# Reshaping a Two-Helix Minibinder, Residue by Residue

The target is a YjbQ family protein from Archaea; the chain shown may be one domain of it.

Target sequence: MRVYVKELSVSTKSRRDLVNITSLVEDAVRESGVSDGIALAFVAHATAALFANEDEPNLRRDYMALFERLVPQDGRYEHNKIDDNGDAHLLSALLKQHYIFPVKGGRLVRGTWQELFLAEFDGPRLRRITVVVMGDGGRS

Starting minibinder, the first baseline: GHHYSEEEFEEMAEEMMEMAREAIEEFLAERGDDDDEDDEEYFERFMEAFREAVAVHIDQLRRNQ

Co-folded model of the target and the binder:
């Protein structure tokens, strides 16, 4: 049994942005030497989130349109009495700040179309994502 | 083959949680940088998320026996 911790640094490009981080998490799994176990991706930011779904250009537009319909950027939020990012906090609260993958054969166990996104709601920023990989490897 | 008892699964889960605790505490100590977030709150949120990950792993082991 071994544990590996890696911090990813991801630069986001706009106020709202989607960054496919699947390959970065796969890299962490490879670096860990774990063949069978789990991988956890975790963000501590209250204005960002993680979610897993298909990375397809039209669907990316649909995700962004859904976020705008649910929580418009120009909406009236009580938090904006002290900041300018009430929408970002609400979107982050609707989603998750972690995601879990099984690891098998030194790879993430995921659907063929399943990609992991970092969702930025208050960018552009440098975002930190903690990846923890734990399990068995190397000797089996 | 050999079946794991529920006690053995509990021991595995406890070991995984302890190893993660030690690794995260060391990571936070080495990081040293201030961010917008309290290290204790970060640690608590992380350990809660990791407990979920352990449960997923144990469930998969249980189903495969």
């Amino acid at each position: 049994m071994r544990v590996y911790v890696k911090e990813l640094s991801v630069s986001t490009k706009s106020r709202r942005d989607l960054v496919n981080i699947t390959s970065l998490v796969e890299d962490a799994v490879r670096e860990s030497g774990v063949s069978d176990g789990i991988a956890l991706a975790f963000v501590a930011h209250a204005t960002a989130a993680l979610f897993a779904n298909e990375d397809e250009p039209n669907l990316r537009r649909d995700y962004m349109a859904l976020f705008e319909r649910l929580v418009p950027q120009d909406g009236r939020y009580e938090h904006n009495k002290i900041d300018d990012n009430g929408d970002a906090h609400l979107l982050s609260a609707l989603l998750k700040q972690h995601y879990i993958f099984p690891v098998k054969g030194g790879r993430l166990v995921r659907g063929t179309w399943q990609e992991l996104f970092l969702a930025e709601f208050d960018g552009p920023r440098l975002r930190r994502i903690t990846v923890v990989v734990m399990g068995d490897g190397g000797r089996s | 083959g050999h079946h794991y008892s529920e006690e053995e699964f509990e021991e595995m889960a406890e070991e995984m949680m302890e190893m993660a605790r030690e690794a995260i505490e060391e990571f936070l100590a080495e990081r040293g940088d201030d961010d917008d977030e309290d290290d204790e709150e970060y640690f608590e949120r992380f350990m809660e998320a990791f407990r979920e990950a352990v449960a997923v792993h144990i469930d998969q082991l249980r189903r495969n026996q």

Everything below, structures and outcomes alike, is computed; no assay has tested any of it.

## The middle of helix 2

Round 1 is F50M. F50M binding outlook: likely positive, by prediction. In the starting design, the binder's Phe50 sits on helix 2 against the target's Ile38, Leu40 and Met134. Met50 keeps only the Leu40 contact, while the binder's Met19, on helix 1, now reaches the target's Met134. A plausible reason is that methionine stays greasy but is slimmer and more flexible than a phenylalanine ring, so the surroundings can settle. Met50 joins the baseline.

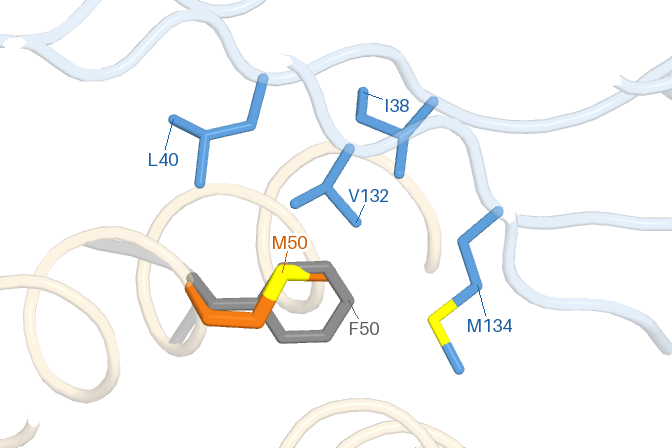
F50M, with the old side chain in gray, the new one in orange and the target's Ile38, Leu40, Val132 and Met134 in blue. In every panel, a dashed line is a polar contact in that particular model; some don't hold up in repeat predictions, and the text doesn't count them.

Round 2 is A53L. A53L, applied to this binder, is predicted to yield a much looser binder of the target. Ala53 is one helical turn beyond position 50, touching the target's Ile38 and Ile100. With leucine there, the model no longer places the binder with any certainty, so no new contacts can be read. Leucine suits greasy neighbors in principle, but it is much larger than alanine, and the likely problem is room. The baseline keeps Ala53.

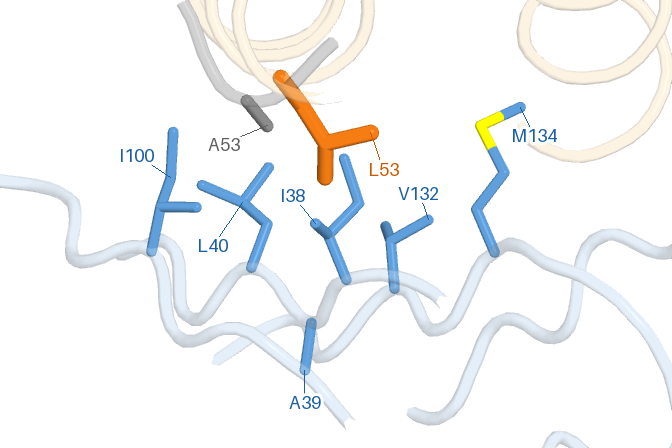
A53L beside the target's Ile38, Ala39, Leu40, Ile100, Val132 and Met134.

Round 3 is F46I. Honestly, the F46I mutant looks like an improvement, at least in the predictions. Phe46 lies against the target's Leu40, Phe42 and Val132. Ile46 holds on to Phe42 and picks up Thr130, while the binder's Met50 takes over the touch on Val132. Isoleucine is greasy like phenylalanine but more compact, which may let its neighbors share this surface better. Ile46 joins the baseline.

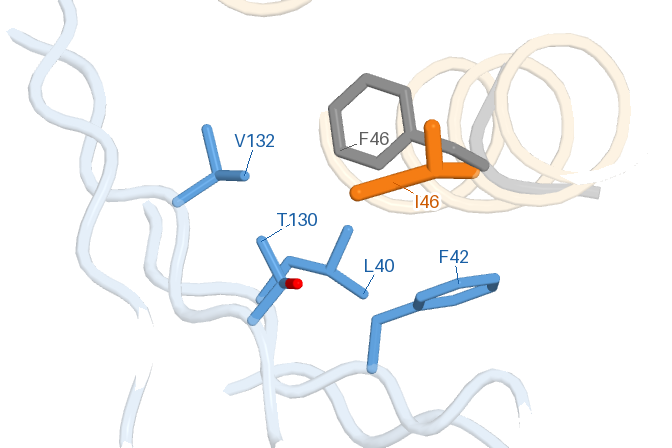
F46I beside the target's Leu40, Phe42, Thr130 and Val132.

Round 4 is I46T + M50A. I46T + M50A binding outlook: likely strongly negative, by prediction. In the baseline, Ile46 touches the target's Phe42 and Thr130, and Met50 touches Leu40 and Val132. With both replaced, the model finds no dependable placement for the binder. Both replacements cut back greasy side chain, which probably leaves this surface poorly covered, but the pair cannot show which one matters more. The baseline stays as it was.

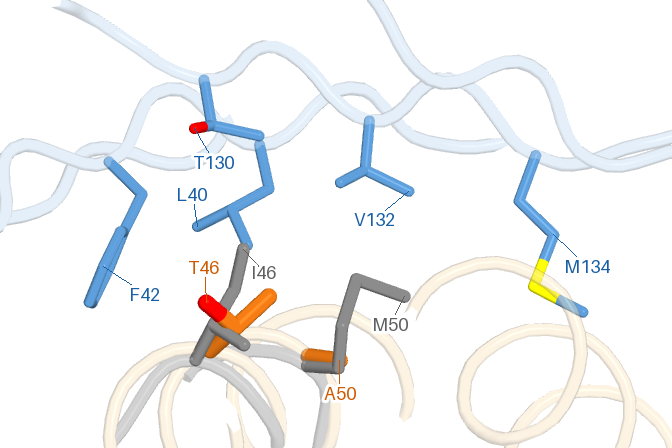
I46T + M50A, laid onto the earlier design's pose, beside the target's Leu40, Phe42, Thr130, Val132 and Met134.

## The two ends of helix 2

Round 5 is D36E + H57Y. D36E + H57Y, applied to this binder, is predicted to yield a tighter binder of the target. Position 36, at the start of helix 2, has no lasting contact with the target before or after, and its negative charge is kept. Position 57, toward the far end, rests against the target's Gly37 both as histidine and as tyrosine. Tyrosine offers a larger aromatic surface, which may help, but the contacts do not settle the matter and the two replacements are not separated. Glu36 and Tyr57 both join the baseline.

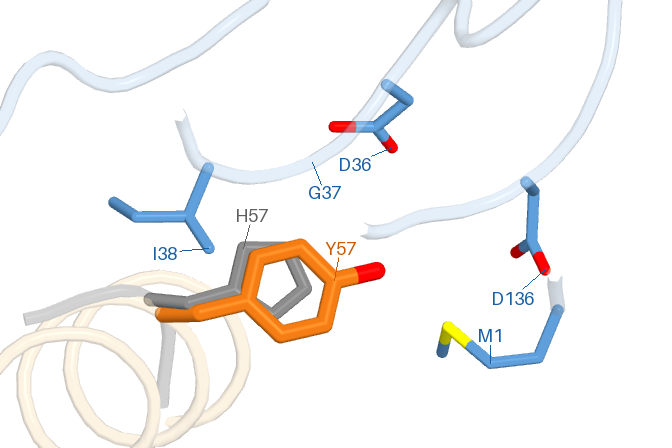
H57Y beside the target's Met1, Asp36, Gly37, Ile38 and Asp136.

## Along helix 1

Round 6 is M19E. Honestly, the M19E mutant looks like a big step backward in the predictions. Met19 lies on helix 1 against the target's Met1, Arg2, Val3 and Met134. Glu19 keeps only faint contact with Met1 and Val3, the whole binder shifts, and the binder's Phe27 loses its touch on the target's Thr130. A charged side chain is probably a poor stand-in for a greasy one beside Met1, Val3 and Met134. The baseline keeps Met19.

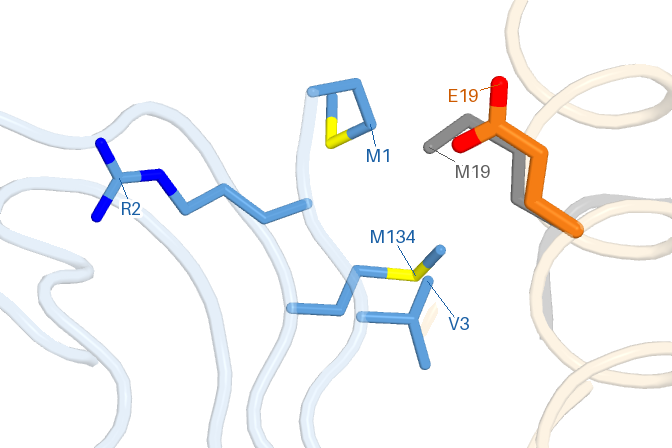
M19E beside the target's Met1, Arg2, Val3 and Met134.

Round 7 is F27V. F27V binding outlook: likely strongly negative, by prediction. Phe27, further along helix 1, lies against the target's Val5, Glu7 and Thr130. With valine, the modelled complex loses its definition and no contacts can be trusted. Valine is still greasy, so the likelier loss is size: it is far smaller than phenylalanine and has no ring to spread over those neighbors. The baseline keeps Phe27.

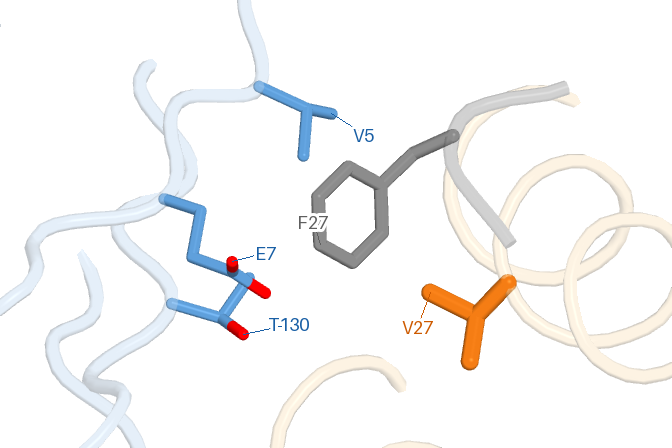
F27V, laid onto the earlier design's pose, beside the target's Val5, Glu7 and Thr130.

## Positions 50 and 46 revisited

Round 8 is M50S. M50S, applied to this binder, is predicted to yield a looser binder of the target. Met50 covers the target's Leu40 and Val132; Ser50 only grazes Leu40 and Met134. The binder's Val54 and Tyr57 gain contacts with Met134 and Ile38, yet Met16 and Met19 on helix 1 both let go of Met134. Serine is small and polar, so it likely gives this greasy patch too little to hold. The baseline keeps Met50.

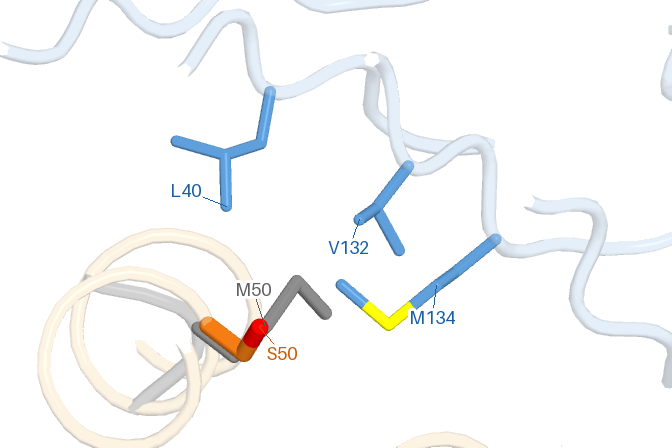
M50S beside the target's Leu40, Val132 and Met134.

Round 9 is I46E. Honestly, the I46E mutant looks like a large step backward in the predictions. Ile46 sits against the target's Phe42 and Thr130. Glutamate in its place leaves the model without a reliable arrangement of the two proteins. The probable reason is charge: glutamate pays a price for leaving water, and neither Phe42 nor Thr130 carries a positive charge to repay it. The baseline keeps Ile46.

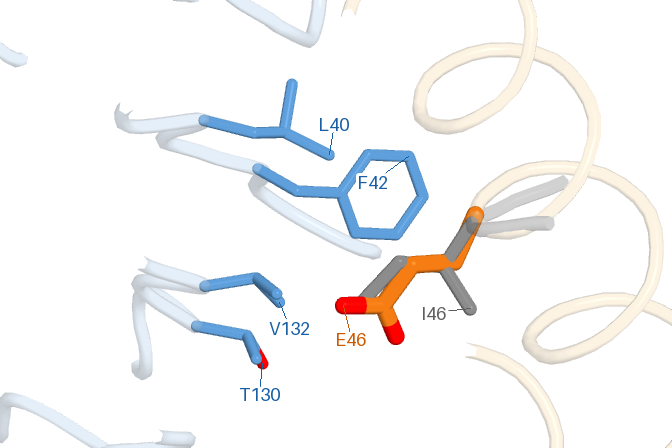
I46E beside the target's Leu40, Phe42, Thr130 and Val132.

Round 10 is I46F, which restores the starting residue in the newer surroundings. I46F binding outlook: likely negative, by prediction. Phe46 again covers the target's Leu40, Phe42 and Val132, but gives up Thr130, and the binder's Phe27 loses Thr130 too. Broader contact at one position does not guarantee a better whole. As in round 3, the predictions prefer the more compact side chain, perhaps because the ring crowds its neighbors. The baseline keeps Ile46.

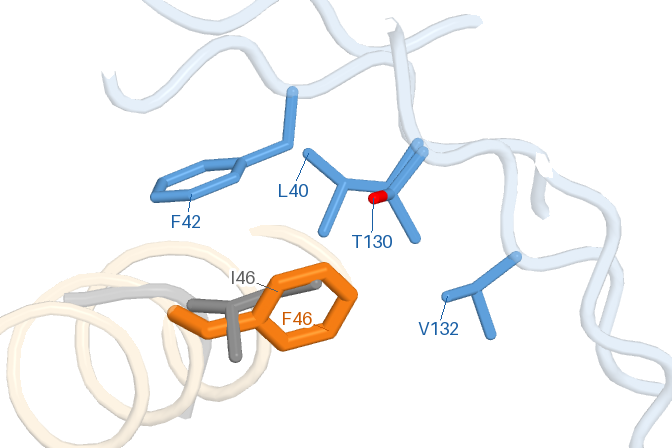
I46F beside the target's Leu40, Phe42, Thr130 and Val132.

## Both helices at once

Round 11 is A20P + A23D, both on helix 1. A20P + A23D, applied to this binder, is predicted to yield a much looser binder of the target. Ala20 lightly meets the target's Val3 and Met134, and Pro20 meets them more fully. Ala23 touches Val3, whereas Asp23 touches Val5. Elsewhere, the binder's Met19 loses Met134 and Phe27 loses Thr130. Proline can disturb a helix and aspartate brings charge to a greasy patch; either could be responsible, and the pair cannot say which. The baseline keeps both alanines.

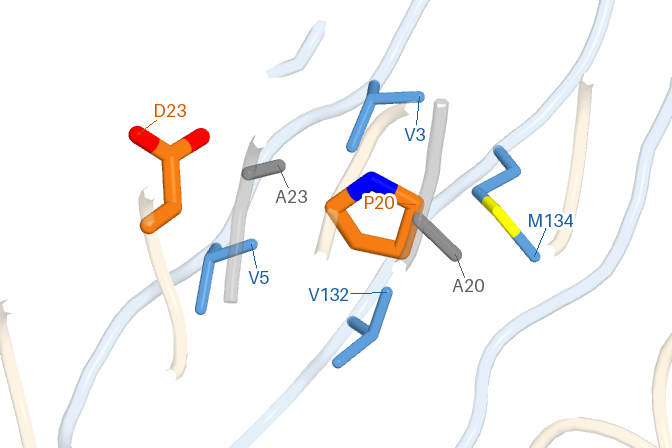
A20P + A23D beside the target's Val3, Val5, Val132 and Met134.

Round 12 is E25K + A49P. Honestly, the E25K + A49P mutant looks like a wash in the predictions. Position 25, on helix 1, has no lasting target contact as glutamate or as lysine. Ala49, on helix 2, touches the target's Leu40 and His98, and Pro49 adds Phe42. Against that, the binder's Phe27 loses Thr130 and Arg45 loses Phe42. Proline inside a helix is usually a risk, yet no penalty shows here, and the contacts do not explain why. With no predicted gain, the baseline stays unchanged.

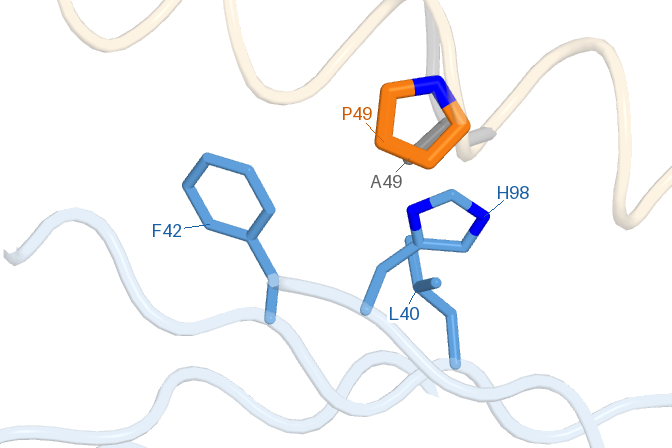
A49P beside the target's Leu40, Phe42 and His98.

Round 13 is M19E + V56L. M19E + V56L binding outlook: likely neutral, by prediction. Glu19 keeps the target's Met1 but loses Arg2, Val3 and Met134. On helix 2, Val56 touches Ile38 and Ile100, while Leu56 keeps only Ile100. M19E alone fares far worse in round 6, so its cost depends on context. The contacts do not show how leucine at 56 would make up for it, and V56L is never tried alone. The baseline keeps Met19 and Val56.

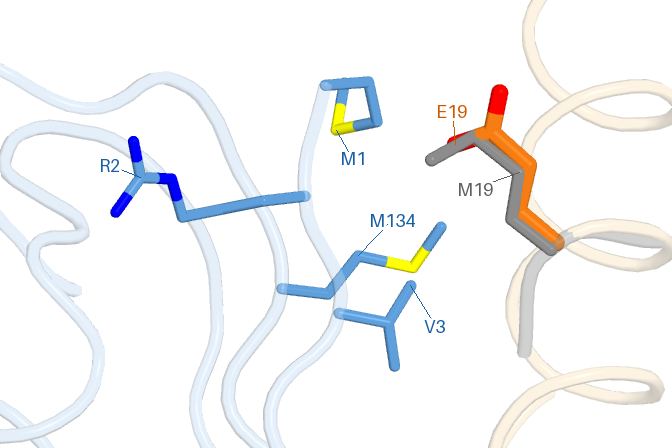
M19E beside the target's Met1, Arg2, Val3 and Met134.

Round 14 is Y42F + Q60L. Y42F + Q60L, applied to this binder, is predicted to yield a tighter binder of the target. Tyr42, near the start of helix 2, lies against the target's Phe42 and Ala44 and hydrogen-bonds to Thr130. The binder's Phe42 has no hydroxyl, so that bond goes, but its ring still touches all of them. Position 60 rests on the target's Pro102 both as glutamine and as leucine. Both replacements trade polarity for grease, which may suit these neighbors, though their shares cannot be divided. Phe42 and Leu60 join the baseline.

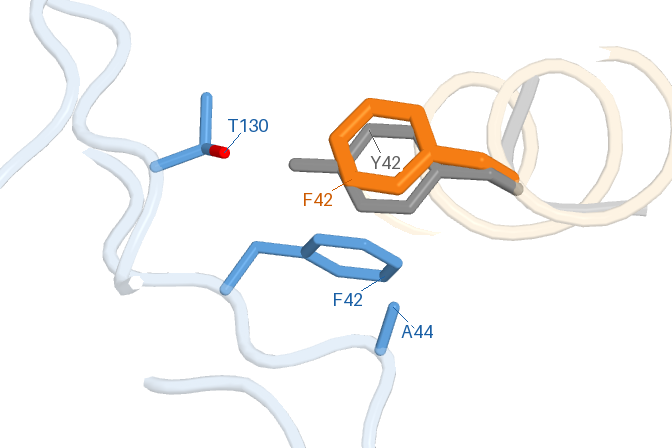
Y42F beside the target's Phe42, Ala44 and Thr130.

Round 15 is Y57I. Honestly, the Y57I mutant looks like a big step backward in the predictions. Tyr57 touches the target's Gly37 and Ile38, and Ile57 touches the same pair. The visible losses are on helix 1, where the binder's Met19 lets go of Arg2 and Met134. Local contacts therefore do not explain the size of the drop; losing the aromatic ring is a possible cause. The baseline keeps Tyr57.

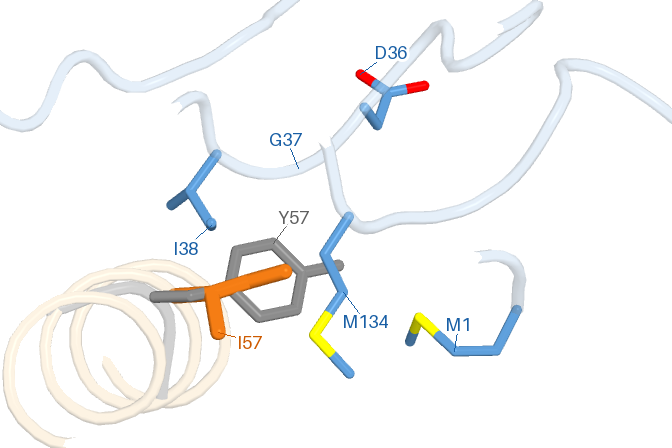
Y57I beside the target's Met1, Asp36, Gly37, Ile38 and Met134.

Round 16 is M16L + F42G. M16L + F42G binding outlook: likely strongly negative, by prediction. On helix 1, Met16 touches the target's Met1 and Met134, and Leu16 keeps only Met1. On helix 2, the binder's Phe42 covers the target's Phe42, Ala44 and Thr130, while Gly42 touches nothing lastingly. Glycine has no side chain to fill that space and tends to loosen helices, so it is a likely contributor, but the pair does not isolate it. The baseline keeps Met16 and Phe42.

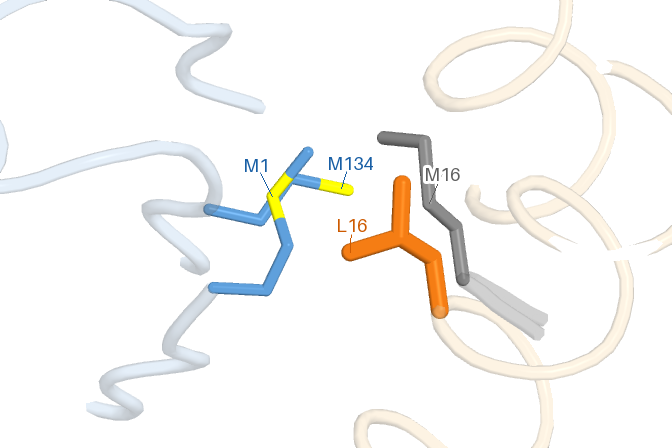
M16L beside the target's Met1 and Met134.

The best design overall is therefore the baseline set in round 14, carrying D36E, Y42F, F46I, F50M, H57Y and Q60L. It is predicted to be far better than the starting design.

Final minibinder: GHHYSEEEFEEMAEEMMEMAREAIEEFLAERGDDDEEDDEEFFERIMEAMREAVAVYIDLLRRNQ

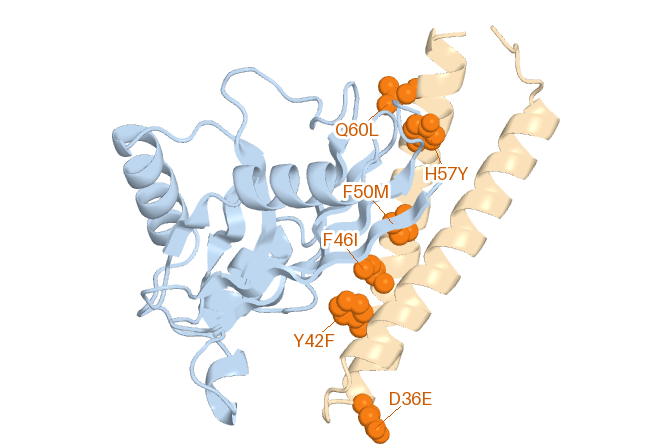
The whole final complex, with the target in pale blue, the binder in pale orange and the side chains that differ from the start as orange spheres.

## What this target wants from a binder

The predictions favor a greasy face on helix 2 against the target's strands. Position 46 favors a compact, greasy, branched side chain: isoleucine outranks phenylalanine and glutamate, and threonine fails in company with M50A. Position 50 favors methionine over both phenylalanine and serine. Position 53 favors staying small, since leucine fares far worse than alanine.

Toward the ends of that helix, aromatic side chains look useful. Position 57 favors tyrosine over isoleucine; its advantage over histidine was seen only alongside D36E. Position 42 appears to want a ring, with phenylalanine favored over tyrosine only alongside Q60L, and glycine failing only alongside M16L.

On helix 1, position 27 favors phenylalanine over valine. Position 19 favors methionine over glutamate when changed alone, though that verdict softens beside V56L. Keeping alanine at 20 and 23 is the cautious choice, as their joint replacement is predicted to be costly.

Polar contacts frame this surface: the binder's Arg31 pairs with the target's Glu7, and its Glu52 hydrogen-bonds to His98. No round tests either, so they are worth keeping rather than proven. What to avoid is charge or lost bulk where the target is greasy, and extra bulk where the fit is already close.